# Mutating a minibinder against DEKNAAC103706

The starting design is an 88-residue minibinder of helices and strands, set against DEKNAAC103706, a protein from Saccharomycetales, or possibly one domain of it.

Target: MSRWYAKTNNPDYKIFLTTEKLKGEEMIEFAKSPEAGDVVYFGGTTRNSFRDKEVVSLSYEAHKGMALKTLVSLADQCMAKFNTATDRKIHKIAIAHRLGRVPTMEESVIIAISTSHREEGWQSSSWLLDRIKERAEIWKQEEYSDGSESWKENEGSNVPK

Starting binder: MKIEELIKIILEVMGEIELTEEERKRFILKLKRVSDDMIRLKVKDENGELLNKEPFLLDKKRLIKAYTEEELREKIREAIEFILDELR

In silico complex, binder last:
Amino acid sequence: MSRWYAKTNNPDYKIFLTTEKLKGEEMIEFAKSPEAGDVVYFGGTTRNSFRDKEVVSLSYEAHKGMALKTLVSLADQCMAKFNTATDRKIHKIAIAHRLGRVPTMEESVIIAISTSHREEGWQSSSWLLDRIKERAEIWKQEEYSDGSESWKENEGSNVPK
Amino acid sequence: MKIEELIKIILEVMGEIELTEEERKRFILKLKRVSDDMIRLKVKDENGELLNKEPFLLDKKRLIKAYTEEELREKIREAIEFILDELR
Repeated sequence: MSRWYAKTNNPDYKIFLTTEKLKGEEMIEFAKSPEAGDVVYFGGTTRNSFRDKEVVSLSYEAHKGMALKTLVSLADQCMAKFNTATDRKIHKIAIAHRLGRVPTMEESVIIAISTSHREEGWQSSSWLLDRIKERAEIWKQEEYSDGSESWKENEGSNVPK
Repeated sequence: MKIEELIKIILEVMGEIELTEEERKRFILKLKRVSDDMIRLKVKDENGELLNKEPFLLDKKRLIKAYTEEELREKIREAIEFILDELR
């Protein structure tokens, strides 16, 4: 299995993790809604530099069940923040995060949000991305061109009981 | 907050987790410091085999930015219970 969907009954969400290359068109097309005037897209891509080293790739690991639950919770919070009972500004939310190795220029995360007008699209997308980076149970490791890696079990001291 | 303070909080929360007598024998909770800012939570069986093969990391810098101490304790409890529920 190479794609893990969030468990949700909300037809306005498309939320998944995958080991495969992310496809922006899939996410944008899902987000389109007859009541929306825009789709705001963010694609987080691997840059070729970090801390004065050339980055070759990022590698992502996750606790999949927990991460998917967190992503649904953040989408719910995003909806609650911007929507009211009489004024629906956000219509659909799509979130995909890639696991495993993500080469330079390829996407590790895609968000697509449809909104009535562009102002709430910019605001909600920025808010959601920031919360995902802070709270999702997805962790990254940089691989540099000199063969070094920045973290993950590189210091193996045990914590006392 | 120093990493030692985070470790103390995690250990306190681990001590509050309710386990049956059988579960205490079967689920051995361990912490491994993997960097200056990062701790991995492990669950092992009585033979020392790792049960939660997917990583769960506690990243001090992210957690301090995201949560108050009270919220952090709740988050850690929820994560441990989530992991244990998957293993039960």

The binder's fourth helix lies against target H63, G65, M66 and K69, while its third strand rests on target W139. Binder R62 hydrogen-bonds to the target backbone, and the binder's first two strands reach target E153.

All structures and changes in binding here come from computation, not experiment. Each mutant is built on and compared with the reference, the best design so far.

## K32Y

Problem: What does K32Y do in the binder's first strand?

Solution: It scores far below the reference. K32 only grazes target E153 and G156 through V159, yet the tyrosine mutant has no reliable placement. Such light contacts leave the drop unexplained.

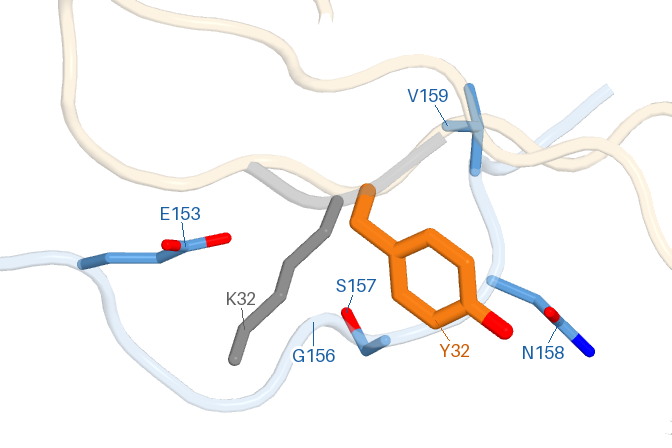
K32Y beside target E153 and G156 through V159, with the old side chain gray, the new one orange and target residues blue. In every panel, a dashed line is a polar contact in that particular model; a bond that most other predictions lack is treated as absent in the text.

## F82L

Problem: How does F82L fare in the fourth helix?

Solution: The modelled interface deteriorates sharply. F82 covers target H63, G65, M66 and K69, whereas leucine yields no dependable pose. This patch probably needs a broad ring as well as hydrophobicity.

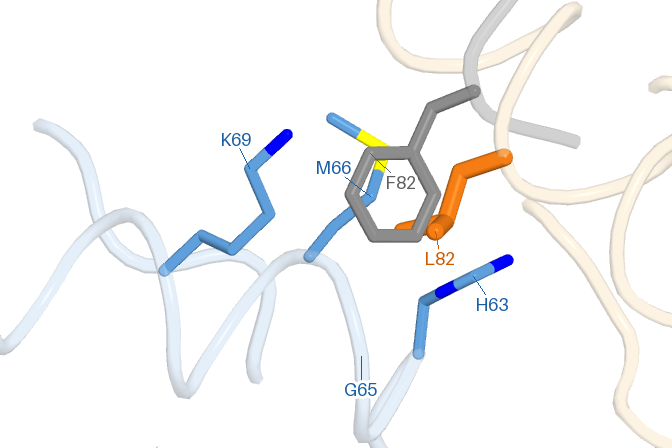
F82L with target H63, G65, M66 and K69.

## E54M/L57I

Problem: What follows from pairing E54M in a loop with L57I in the third strand?

Solution: The pair scores far below the reference, with its position uncertain. E54 touches target H63 and holds K64 by a salt bridge and a backbone hydrogen bond, while L57 lies against target W139. Methionine cannot form that bridge, but either mutation could be responsible.

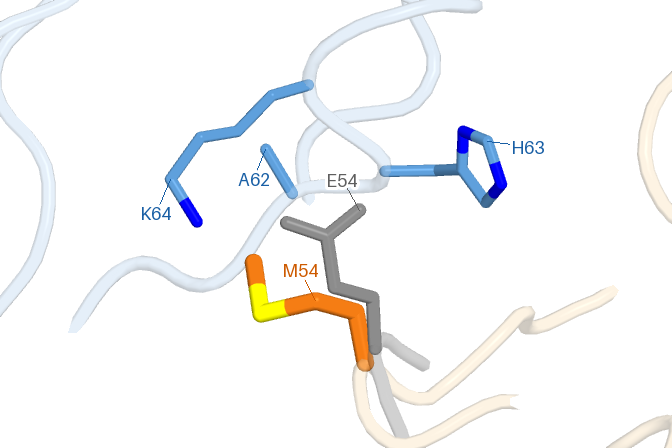
E54M overlaid on the reference pose, near target A62, H63 and K64.

## R33Q/R62W

Problem: How do R33Q in the first strand and R62W in the third helix fare together?

Solution: The modelled interface deteriorates badly, and no convincing pose emerges. R33 merely brushes target S157 and V159, but R62 hydrogen-bonds to the backbone of target K133, E134, A136 and I138. Tryptophan cannot supply so many donors, making it the likelier, though unproven, cause.

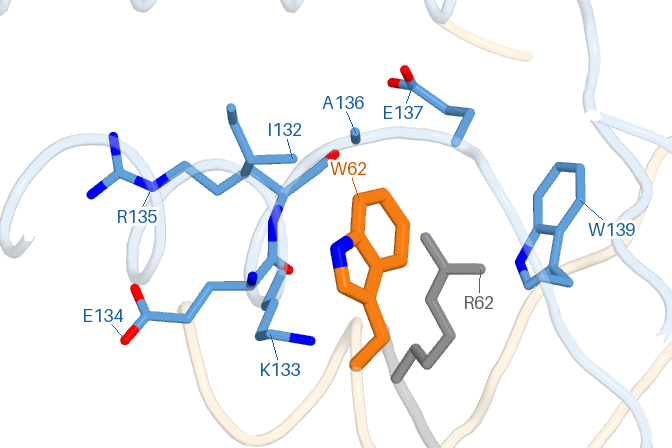
R62W with target I132 through E137 and W139.

## F82W

Problem: What happens with F82W?

Solution: The mutant scores above the reference and replaces it. W82 covers the same target residues as phenylalanine, H63, G65, M66 and K69, and binder L57 gains a backbone hydrogen bond with target W139. The larger ring plausibly fills the patch more completely.

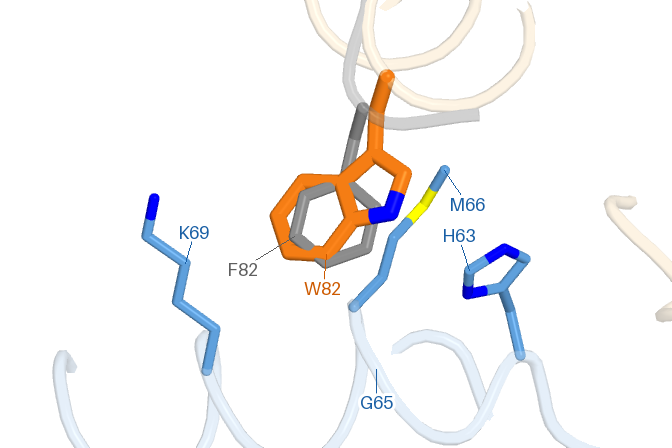
F82W with target H63, G65, M66 and K69.

## P55A

Problem: What does P55A do to the loop before the third strand?

Solution: The modelled interface deteriorates. Proline touches target E61 and A62, alanine only E61, and binder K32 and K42 lose their salt bridges to target E153. Proline's rigidity may help hold the loop in place.

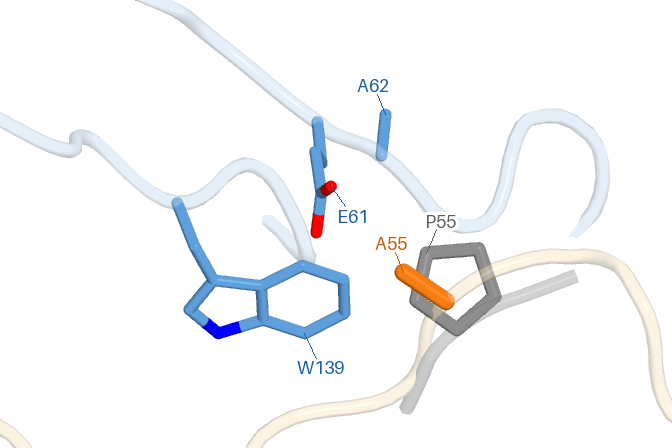
P55A with target E61, A62 and W139.

## R62H

Problem: How does R62H fare?

Solution: It scores far below the reference and has no trustworthy pose. In this reference, R62 bonds to the backbone of target K133, A136 and I138. Histidine, like tryptophan, probably lacks the reach and multiple donors needed.

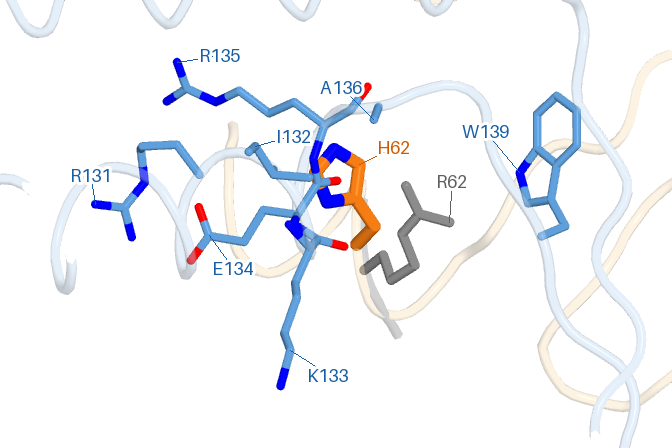
R62H overlaid on the reference pose, near target R131 through A136 and W139.

## V34I

Problem: What comes of V34I in the first strand?

Solution: It scores about level with the reference, which stays. Isoleucine keeps valine's contact with target W151 but loses the E153 contact and a backbone hydrogen bond with N154. The bridges from binder K32 and K42 to target E153 also vanish, suggesting they are dispensable.

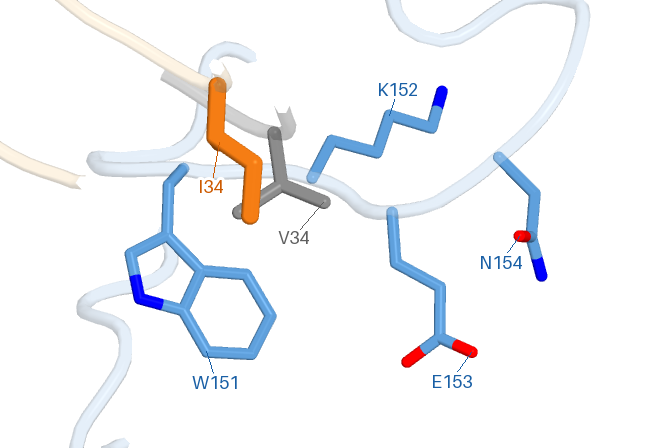
V34I with target W151 through N154.

## R33P

Problem: What does R33P do next door?

Solution: The mutant scores below the reference. Arginine only skims target N154, and proline makes no lasting contact. The same bridges to target E153 disappear as with V34I, so they hardly explain the drop. Proline, lacking a backbone NH, may disturb the strand.

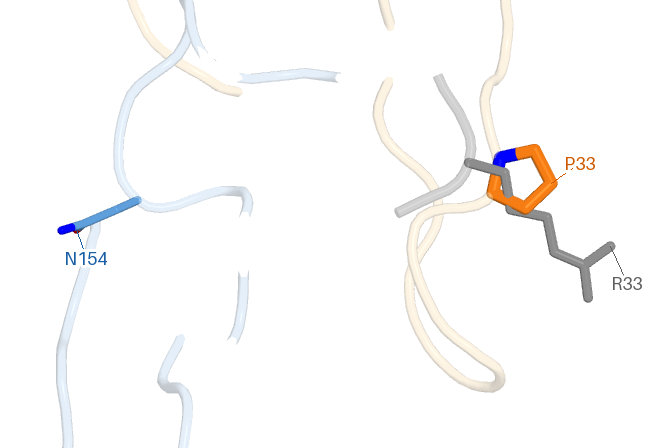
R33P near target N154.

## F56L

Problem: How does the third strand respond to F56L?

Solution: The modelled interface deteriorates steeply. F56 spans target M66, E137 and W139, whereas leucine reaches only W139, and binder P55 loses target A62. The ring seems necessary to bridge these separate stretches of the target.

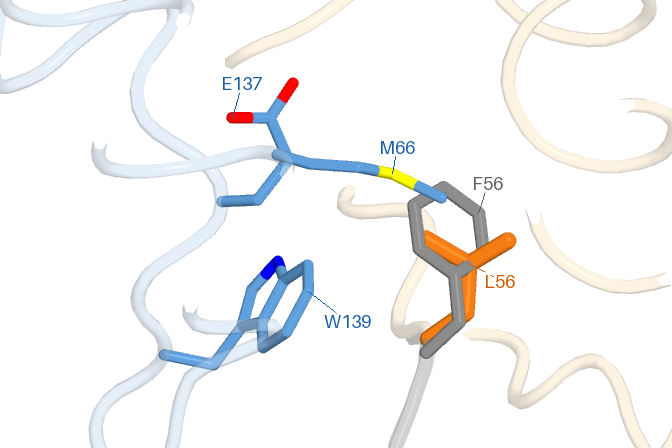
F56L with target M66, E137 and W139.

## L57Y

Problem: What is the effect of L57Y, one residue along?

Solution: The modelled interface improves, so L57Y joins F82W in the reference. Tyrosine still lies against target W139, loses leucine's backbone hydrogen bond there, and adds contact with W151 and a hydrogen bond to E61. Binder K32 gains target S157, while binder P55 loses target A62. A hydroxyl-tipped ring appears to suit this mixed aromatic and acidic surface.

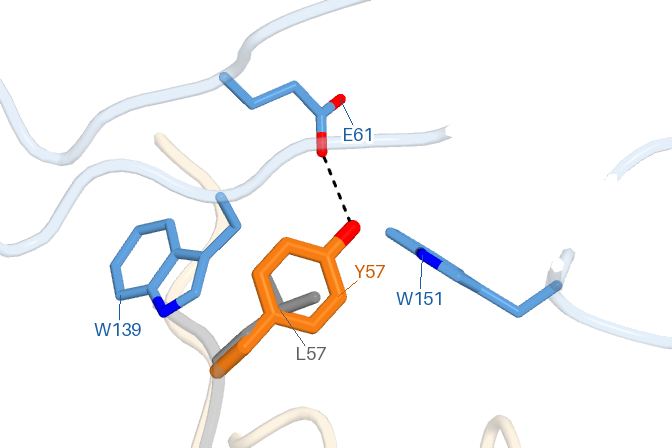
L57Y with target E61, W139 and W151.

## W82A

Problem: What happens with W82A?

Solution: It scores far below the reference. Alanine keeps only target M66, giving up H63, G65 and K69, and binder A79 loses target M66. New contacts from binder S35 and F56 do not compensate, again suggesting that this patch needs a large ring.

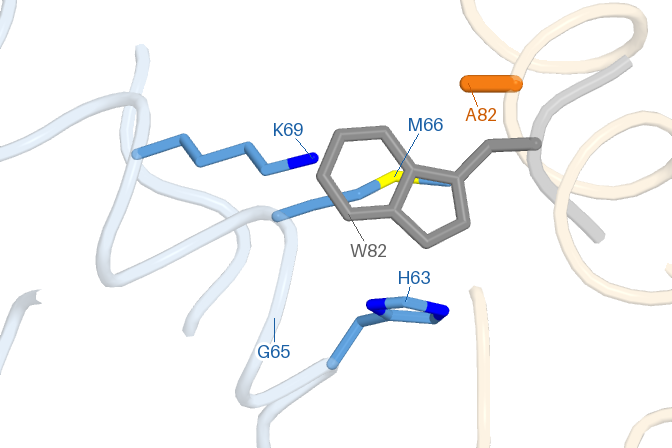
W82A with target H63, G65, M66 and K69.

## A66F/E86D

Problem: How do A66F in the third helix and E86D in the fourth combine?

Solution: The modelled interface holds roughly steady, and neither is kept. Where alanine hardly reaches target E134 and R135, binder F66 rests on E134 and makes a backbone hydrogen bond with R135. The shorter D86 loses glutamate's hydrogen bond to target H63. Gain and loss may cancel, though neither is tested alone.

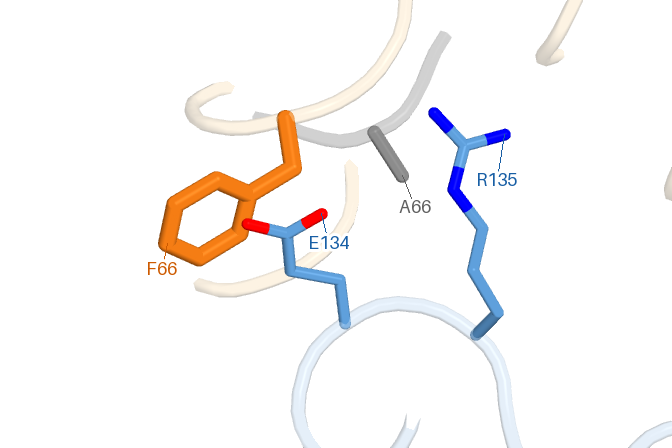
A66F with target E134 and R135.

## E54R

Problem: What does the charge reversal E54R do?

Solution: The mutant scores far below the reference and cannot be placed reliably. Arginine puts a positive charge where glutamate pairs with target K64, probably turning attraction into repulsion.

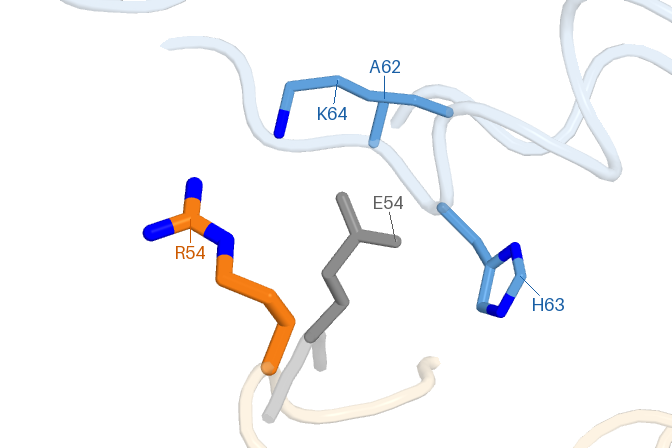
E54R overlaid on the reference pose, near target A62, H63 and K64.

## E86K

Problem: How does E86K fare?

Solution: The modelled interface deteriorates severely, leaving the pose uncertain. E86 hydrogen-bonds to target H63. Since the E86D-containing mutant loses that bond yet holds level, lysine's positive charge may be the greater problem.

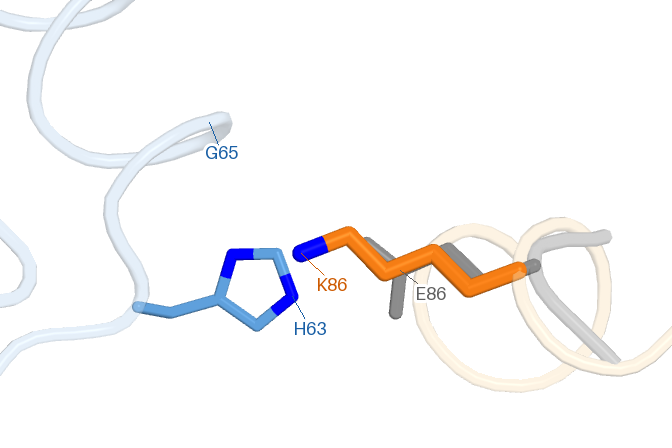
E86K overlaid on the reference pose, near target H63 and G65.

## Y67L

Problem: What comes of Y67L in the loop after the third helix?

Solution: It scores far below the reference, without a dependable pose. Y67 lies against target R135. An aromatic face can attract arginine's positive charge, an interaction leucine presumably forfeits.

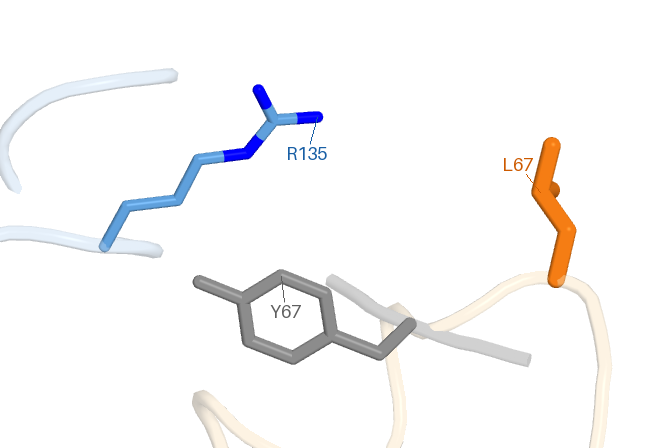
Y67L overlaid on the reference pose, near target R135.

## E54N/F56L

Problem: How do E54N and F56L behave together?

Solution: The modelled interface deteriorates greatly, and no firm placement remains. Asparagine removes the charge facing target K64, and leucine removes the ring touching target M66 and W139. F56L is already very costly alone, so asparagine's share is unknown.

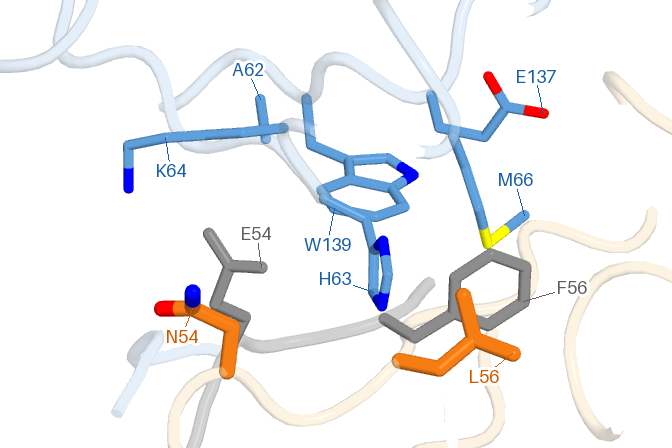
E54N/F56L with target A62, H63, K64, M66, E137 and W139.

## R33K/K75Y

Problem: What follows from R33K in the first strand with K75Y in the fourth helix?

Solution: The pair scores far above the reference, and both are kept. K33 stays peripheral, just brushing target V159, while Y75 replaces lysine's salt bridge to target E137 with a hydrogen bond. Binder A66 gains a backbone hydrogen bond with target R135, and binder K32 loses target S157. These modest shifts do not fully explain the gain or show which mutation drives it.

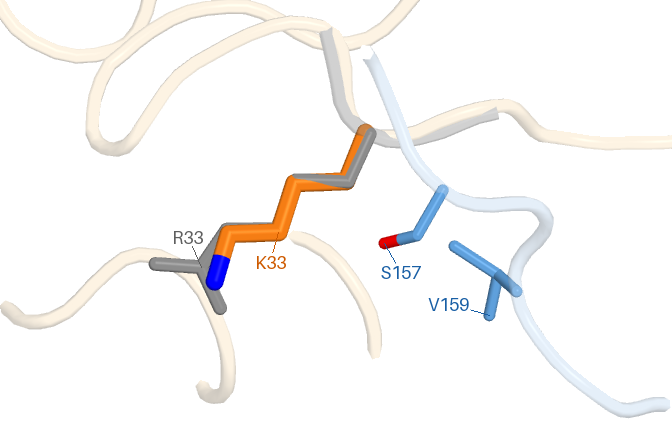
R33K near target S157 and V159.

## The resulting design

The best design is R33K/L57Y/K75Y/F82W. It scores far above the start, and its interface is predicted with confidence.

Final binder: MKIEELIKIILEVMGEIELTEEERKRFILKLKKVSDDMIRLKVKDENGELLNKEPFYLDKKRLIKAYTEEELREYIREAIEWILDELR

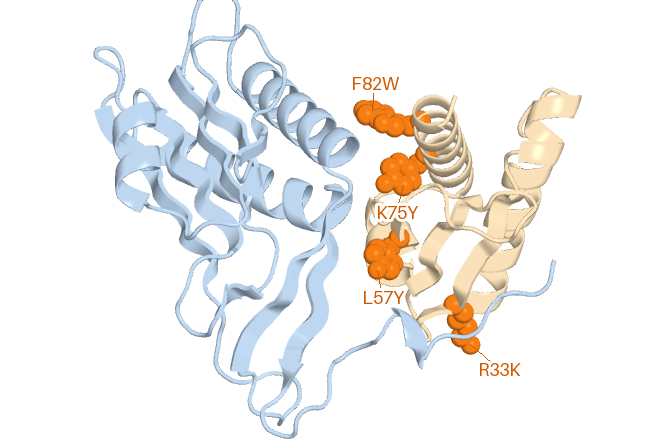
The final complex, with the target pale blue, the binder pale orange and side chains that differ from the start as orange spheres.

## What this target wants

The predictions favor aromatic side chains at the heart of the interface. Binder position 82 does best with tryptophan over target H63, G65, M66 and K69. Position 56 prefers phenylalanine between target M66 and W139, position 57 tyrosine against target E61, W139 and W151, and position 67 its original tyrosine. Tyrosine at 75, facing target E137, is supported only together with lysine at 33.

Around these rings, the predictions favor arginine at binder position 62 for the target backbone, glutamate at 54 for target K64, an acidic residue at 86 near target H63, and proline at 55. They argue against small or aliphatic replacements at 56 and 82, leucine at 67, positive charges at 54 or 86, rings at 62, tyrosine at 32 and proline at 33.